Tuning a nanobody against a bacterial pseudouridine synthase

A phenylalanine on one of the target's strands stands out at this site, with side chains from CDR1, CDR2 and the framework of a nanobody gathered around it. The target is a bacterial pseudouridine synthase, possibly just one domain of it. All structures and effects on binding here are computed, so they are presumably reasonable guesses, but none has been measured.

Target sequence: MTEKLTICFQHHDFVVIDKPVGVSVHKDEEAIGLTENLAEQLQAEQVWLVHRLDKVTSGLLIFALNKQAAVHFYHLFEQHKIEKTYWALSDQKPKTGKTHQLRVAMKSLGSPILGDQRYAGTAADRVYLHAYQLKFDYQGESFCIQSQPTSGRFWAKLGNAEHLKNI

Starting nanobody: QVQLQESGGGLVQPGGSLRLSCAASGDVSNAILKGWYRQSPGKQRELVATIARNGSIVHVYSVKGRFTISRENAKNAWYLQMNSLKPEDTGVYYCHALLSIRRHSWGQGTQVTVSS

Predicted structure:
Amino acid sequence: MTEKLTICFQHHDFVVIDKPVGVSVHKDEEAIGLTENLAEQLQAEQVWLVHRLDKVTSGLLIFALNKQAAVHFYHLFEQHKIEKTYWALSDQKPKTGKTHQLRVAMKSLGSPILGDQRYAGTAADRVYLHAYQLKFDYQGESFCIQSQPTSGRFWAKLGNAEHLKNI
Amino acid sequence: QVQLQESGGGLVQPGGSLRLSCAASGDVSNAILKGWYRQSPGKQRELVATIARNGSIVHVYSVKGRFTISRENAKNAWYLQMNSLKPEDTGVYYCHALLSIRRHSWGQGTQVTVSS
């Protein structure tokens, strides 16, 4: 019975949470469960998931608090007007490579993400990928939202932290 | 009841620094957000920065890199360090706490004036 999602920021039209590692929003039924849980926590009739993170990724996830805001965020994401920065750890230095996905990109550069065994990362207590920062304009205000990772014992120990934008 | 009191405002030259303090009476350890807002002459009150219970920080882009929010939970206090101040930062600064989903507490405000 865990329960309360960690709120990083609350606006009239949207809320940002810190998604825990291991919570999936890929499939519609999983996203519905998370949105219903958050709506109950906020005592709201409904909230809208406007983008997704991988199950293994922790960090910033935006929900809209009304339908008009949801449509606005769908457009912002589609038009690439939300700048996203991720933190990733690797125990190996990158080489060279070009890919479209962050986890695949890090593997291709010879720097697989720590804990990401599917993409050749060394085993660890989690996959070390965190959605660290969101920057965007919303109705005339410019927001910069940051959340440090709170789980995983290696964030302070390994030296190959990478800041990856707009993936 | 939670009451909030600002201090540290004043007159400063452009490029200068000020540190605002917010002292809370009552328990704010479980507050969802603690933050700073400002109201410039002729404008609506706007967000400056917040810090969430888990330490997540939000700030408006115009103050990024110049203003830093911090907190001291043991002292029931949070702060706004304002560096590289500009005339457009002039206004009344309010500390704020979101104590629960719809319960807000506000300070009375402290004037910050940036002028040559």

Numbering runs sequentially along each chain, not by an antibody scheme. The phenylalanine is the target's Phe9. Nearby, the binder's CDR2 pairs backbone to backbone with the target strand carrying Cys144 and Gln146, while CDR3 reaches the target's Gln10, Leu42 and Gln43. Each step alters the working design, the best so far, and is judged against it.

1. Is H59F bad news for binding? No, good news: predicted binding rises. The binder's His59, in CDR2, rests against the target's Cys144 and shares a backbone hydrogen bond with it. The less polar phenylalanine keeps that bond but not the packing, while the binder's Arg102 gains a hydrogen bond to the target's Gln43. These contacts do not clearly explain the gain. H59F enters the working design.

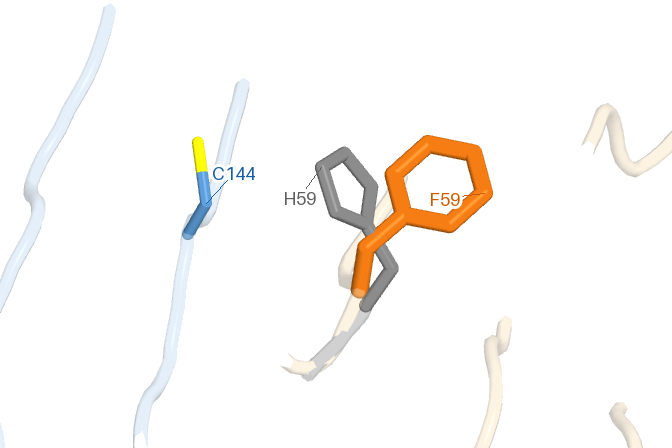
H59F beside the target's Cys144, with the old side chain gray, the new one orange and target residues blue. Only one of the repeated predictions is pictured each time, with dashes for its possible hydrogen bonds; the description keeps to bonds found in a majority of the models.

2. In which direction does N54S+L98Y push binding? Steeply downward, by prediction. In the working design, the binder's Asn54 in CDR2 touches the target's Thr6, and its Leu98 in CDR3 lies against the target's Gln10. With one side chain shortened and the other enlarged to a ring, no reliable placement of the nanobody emerges. Neither change can be singled out, and both are dropped.

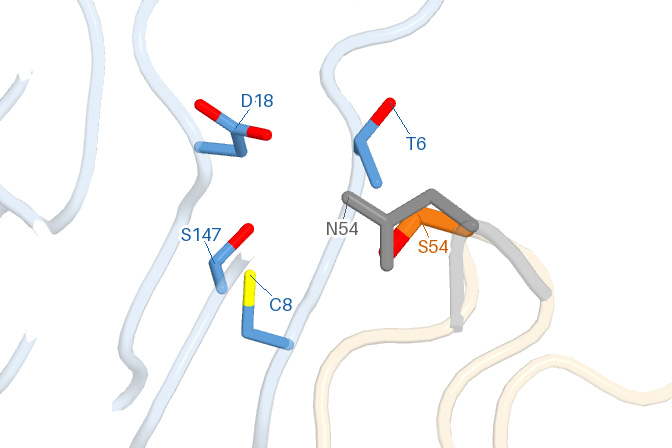
N54S, laid onto the earlier design's pose, with target residues Thr6, Cys8, Asp18 and Ser147.

3. Is complex formation favored or disfavored by I57Y+R102G? Strongly disfavored, in the model. Tyrosine at CDR2 position 57 keeps isoleucine's backbone pairing with the target's Gln146, adding packing and another hydrogen bond there. Glycine in CDR3, however, gives up Arg102's hold on the target's Gln43. The binder's Ser56 and Ile101 also lose hydrogen bonds, to the target's Ser147 and Gln10 respectively. Losing the arginine is a plausible cause, though the pair cannot prove it. The working design stands.

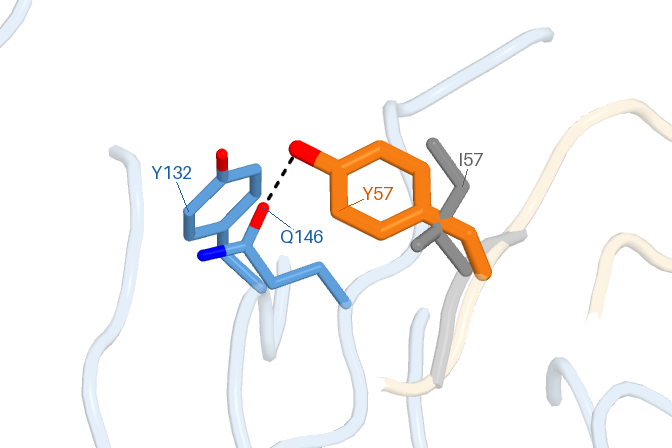
I57Y with the target's Tyr132 and Gln146.

4. Does F59M spell trouble for binding? Yes, predicted binding suffers badly. The binder's Phe59 pairs with the target's Cys144 through its backbone, which methionine could also do, yet this variant has no dependable docked arrangement. Histidine and phenylalanine both support a complex, so a flat ring may serve here better than a flexible chain. Phe59 stays.

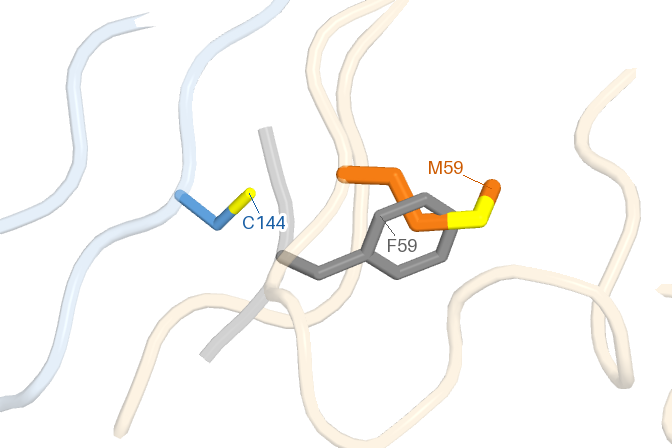
F59M near the target's Cys144.

5. Which way does L33A move binding? The prediction falls a long way. The binder's Leu33, in CDR1, covers the target's Phe9 and Gln10, whereas alanine makes no lasting contact. The binder's Tyr61 shifts too, gaining a hydrogen bond to the target's Lys135 but losing its contacts with the target's Phe136 and Phe143. Leucine probably supplies hydrophobic cover that a methyl group cannot, and it is retained.

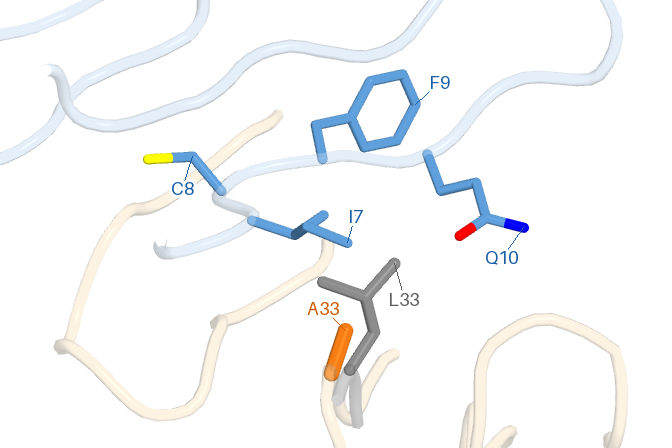
L33A with the target's Ile7, Cys8, Phe9 and Gln10.

6. Does R102L favor or disfavor the complex? It is predicted to disfavor it heavily. The binder's Arg102 lies along the target's Gln43 and hydrogen-bonds to both its side chain and its backbone. Leucine has no side-chain donors and fails to stay in touch with the target. Together with the glycine in step 3, this suggests that the loop calls for a long hydrogen-bond donor. The arginine remains.

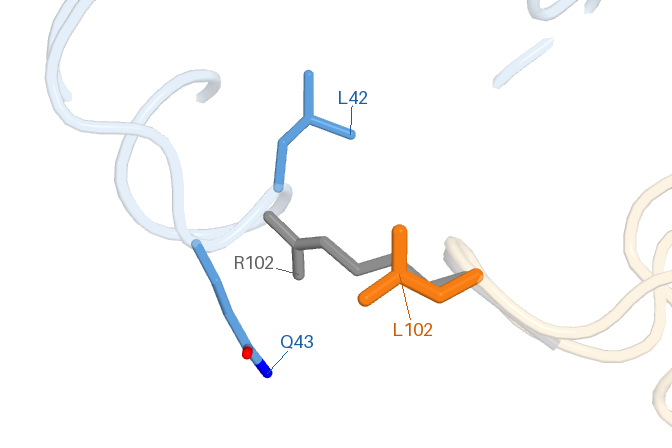
R102L near the target's Leu42 and Gln43.

7. Is T50D+I101V bad news for binding? Yes, very bad news for modelled binding. The binder's Thr50, in CDR2, grazes the target's Phe9, while Ile101 in CDR3 sits against the target's Leu42 and Gln43 and hydrogen-bonds to its Gln10 through the backbone. The variant cannot be placed with confidence. A charged aspartate beside an aromatic ring could be costly to bury, but this step alone cannot separate the changes. Neither is adopted.

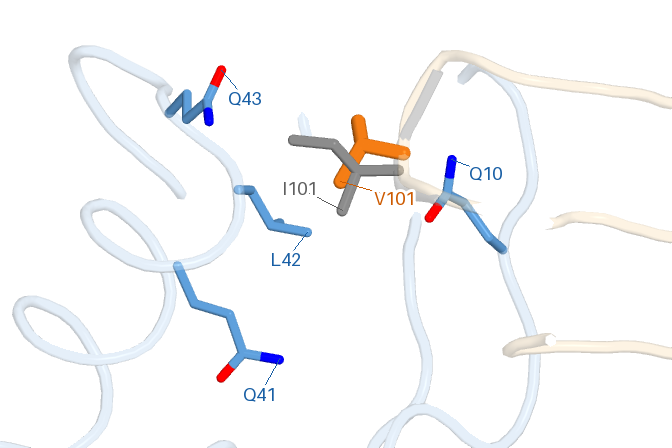
I101V, laid onto the earlier design's pose, with target residues Gln10, Gln41, Leu42 and Gln43.

8. Where does A52G push binding? Nowhere much; the prediction stays about level. The binder's Ala52, in CDR2, touches the target's Cys8, and glycine lets that contact go. Its neighbors adjust: the binder's Asn54 takes over from Ser56 in hydrogen-bonding to the target's Ser147, and Ser56 bonds to the backbone of the target's Cys8. The methyl group seems dispensable, perhaps because the loop compensates. With no clear gain, Ala52 stays.

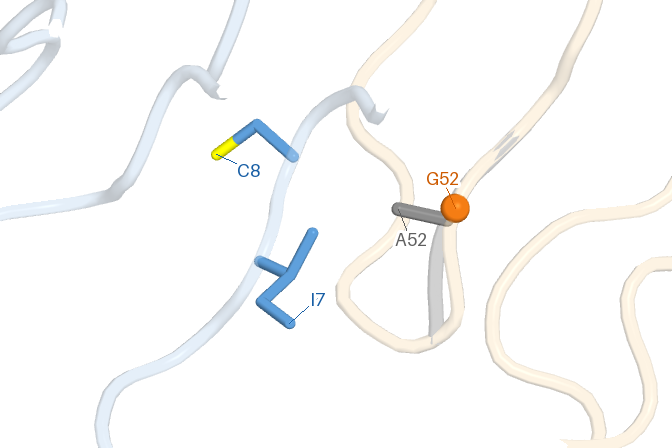
A52G beside the target's Ile7 and Cys8.

9. Is complex formation helped or hindered by I57S? Hindered, according to the prediction. Serine preserves Ile57's backbone pairing with the target's Gln146, and the binder's Lys64 even moves away from the like charge of the target's Lys135, so the contacts do not explain the decline. One possibility is that isoleucine, a good strand former, holds CDR2 in shape better. The change is set aside.

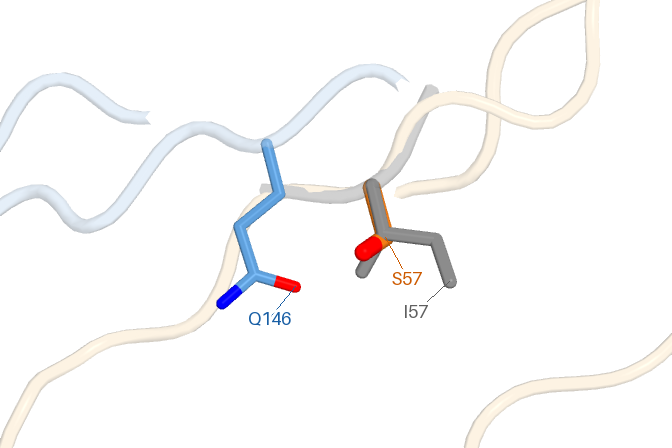
I57S next to the target's Gln146.

10. Does N54T hurt binding? Yes, predicted binding weakens. Threonine at this CDR2 position touches the target's Thr6 just as asparagine does, so no lost contact accounts for the result. Asparagine readily adopts turn conformations that a branched residue resists, which may matter in this loop. The working design keeps Asn54.

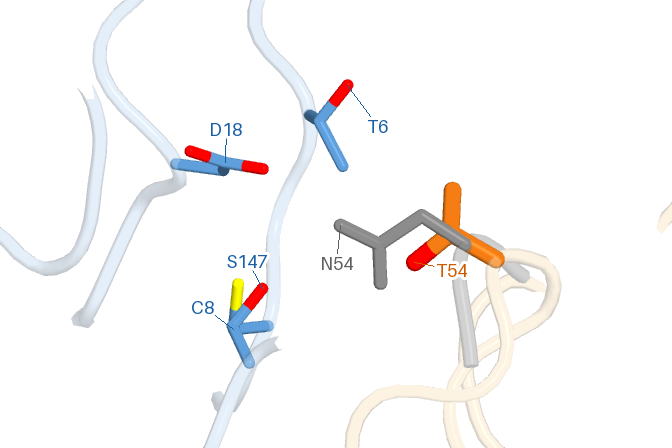
N54T with the target's Thr6, Cys8, Asp18 and Ser147.

11. In which direction does S56A+I101V move binding? Upward, in the model. The binder's Ala56 still nestles against the target's Cys8 and Ser147, and the binder's Asn54 supplies a hydrogen bond to Ser147 in place of the serine's. The binder's Val101 keeps the backbone bond to the target's Gln10 and the contact with its Leu42, but no longer reaches its Gln43. Neither change can claim the gain alone, though valine's acceptability here casts suspicion on T50D in step 7. Both changes join the working design.

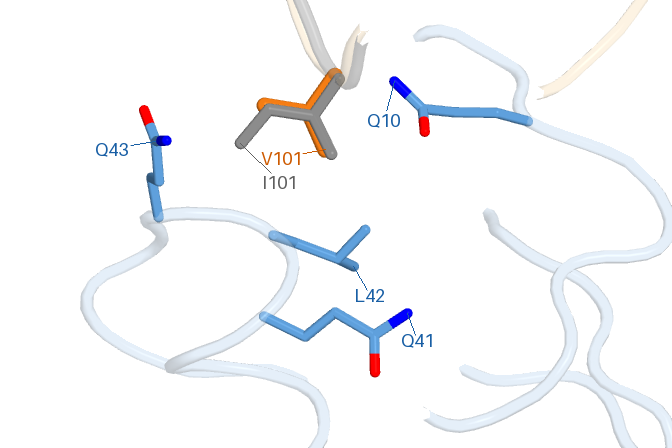
I101V with the target's Gln10, Gln41, Leu42 and Gln43.

12. Is the complex favored or disfavored by L98G? Disfavored, as computed. The binder's Leu98 leans on the target's Gln10, and glycine leaves nothing to make that contact. The lost packing probably explains the decline, perhaps along with a floppier CDR3. The leucine is kept.

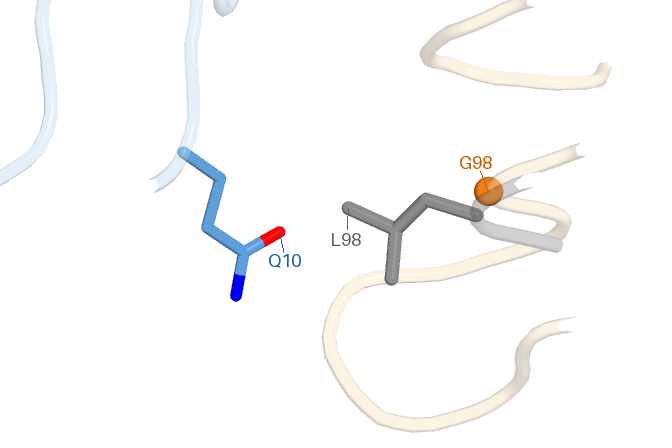
L98G near the target's Gln10.

13. Is A56L bad news for binding? Yes, predicted binding drops sharply. The binder's Ala56 fits against the target's Cys8 and Ser147, but with leucine there the model finds no trustworthy complex. Since serine and alanine are both accommodated, the likely problem is too much bulk where CDR2 runs close to the target's strands. Ala56 stays.

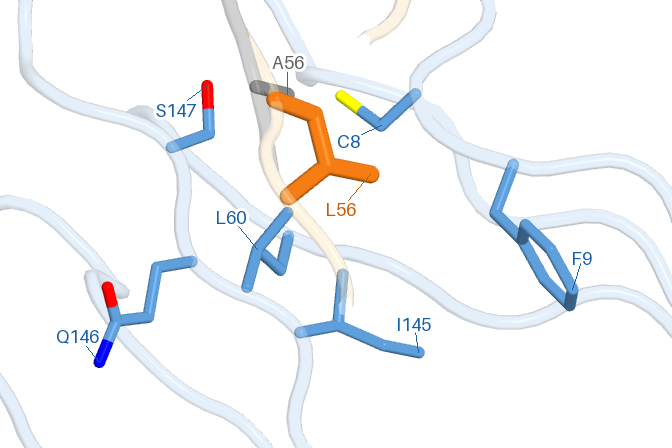
A56L, laid onto the earlier design's pose, with target residues Cys8, Phe9, Leu60, Ile145, Gln146 and Ser147.

14. Which way does V58G push binding? Neither way; predicted binding roughly holds. The binder's Val58, in CDR2, presses on the target's Phe9 and Ile145, while glycine only brushes these and the target's Cys144. The binder's Tyr61 regains backbone pairing with the target's Ser142, and its Arg102 loses a hydrogen bond to the target's Gln43. One like-charge encounter also replaces another: binder Lys64 leaves target Lys135 as binder Glu46 nears target Glu141. Valine's full bulk appears unnecessary, but the working design is unchanged.

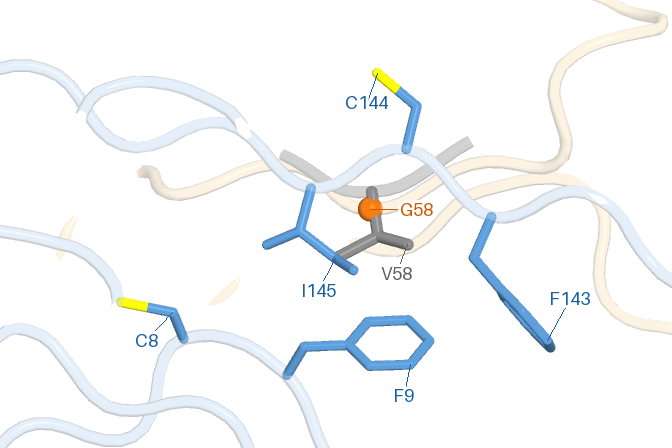
V58G with the target's Cys8, Phe9, Phe143, Cys144 and Ile145.

15. Is complex formation favored or disfavored by L98S? The model finds it disfavored. Serine exchanges Leu98's packing on the target's Gln10 for a hydrogen bond to the same residue. As with glycine, a small side chain apparently cannot replace leucine's nonpolar surface, even when it finds a polar partner. Leu98 remains.

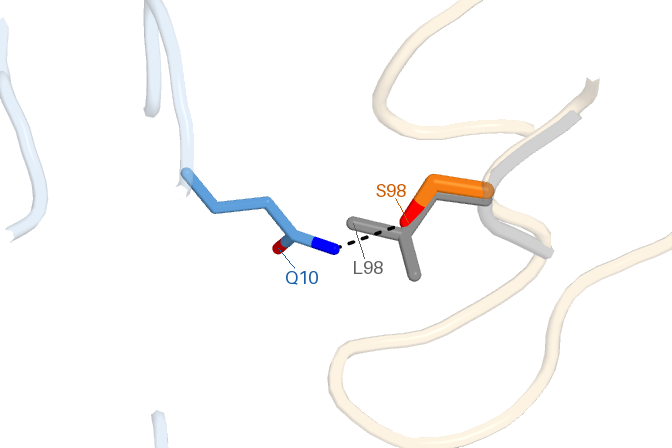
L98S beside the target's Gln10.

16. Does V58A spell trouble for binding? No, predicted binding improves. Alanine keeps valine's contacts with the target's Phe9 and Ile145, and the binder's Ile57 now packs against the target's Gln146. The swap of like-charge encounters and the loss of an Arg102 hydrogen bond seen with glycine both recur. A methyl group may let the strands settle closer than valine does while preserving packing that glycine gives up. V58A is carried forward.

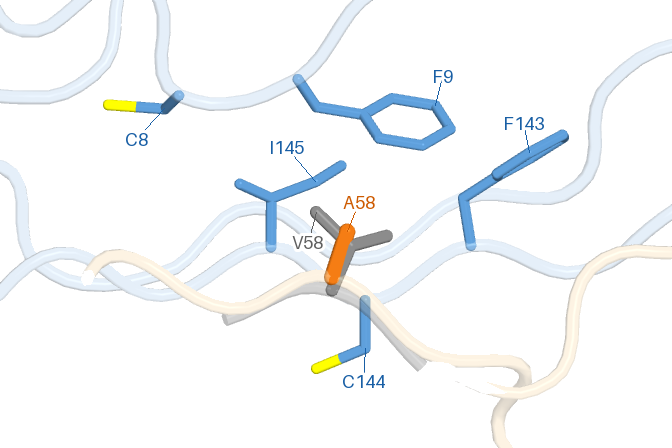
V58A with the target's Cys8, Phe9, Phe143, Cys144 and Ile145.

The best design overall combines S56A+V58A+H59F+I101V. It is predicted to bind far better than the starting nanobody, and its interface is modelled with confidence.

Final nanobody: QVQLQESGGGLVQPGGSLRLSCAASGDVSNAILKGWYRQSPGKQRELVATIARNGAIAFVYSVKGRFTISRENAKNAWYLQMNSLKPEDTGVYYCHALLSVRRHSWGQGTQVTVSS

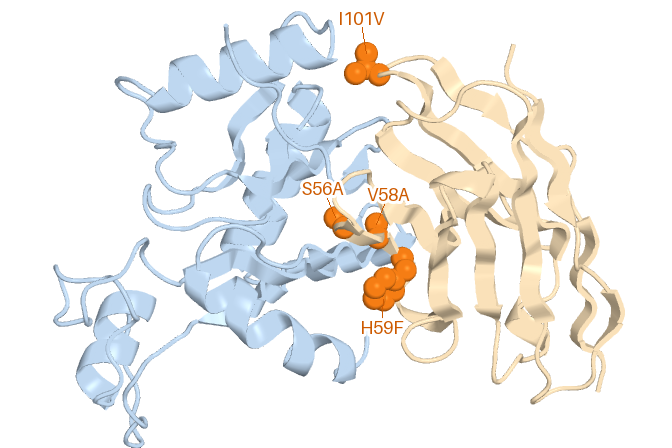
The whole final complex, with the target pale blue, the binder pale orange and side chains that differ from the start as orange spheres.

What does this target want from a binder? The predictions favor a CDR2 that pairs its backbone with the target's Cys144 and Gln146. Along that stretch of the binder, they favor asparagine at 54, a small residue at 56, isoleucine over serine at 57, alanine at 58 and an aromatic ring at 59, with phenylalanine the best tried.

Around the target's Phe9 and Gln10, they favor substantial nonpolar side chains, namely the binder's Leu33 and Leu98. The framework's Leu47 also touches the target's Phe9, though it is never varied. In CDR3, valine or isoleucine at 101 can meet the target's Leu42, while position 102 appears to need a long donor such as arginine for the target's Gln43.

The predictions argue against shrinking the binder's Leu33 or Leu98, replacing its Arg102 with a nonpolar residue, or introducing threonine at 54, leucine at 56 or methionine at 59. Less certainly, they also argue against a negative charge at binder position 50, beside the target's Phe9.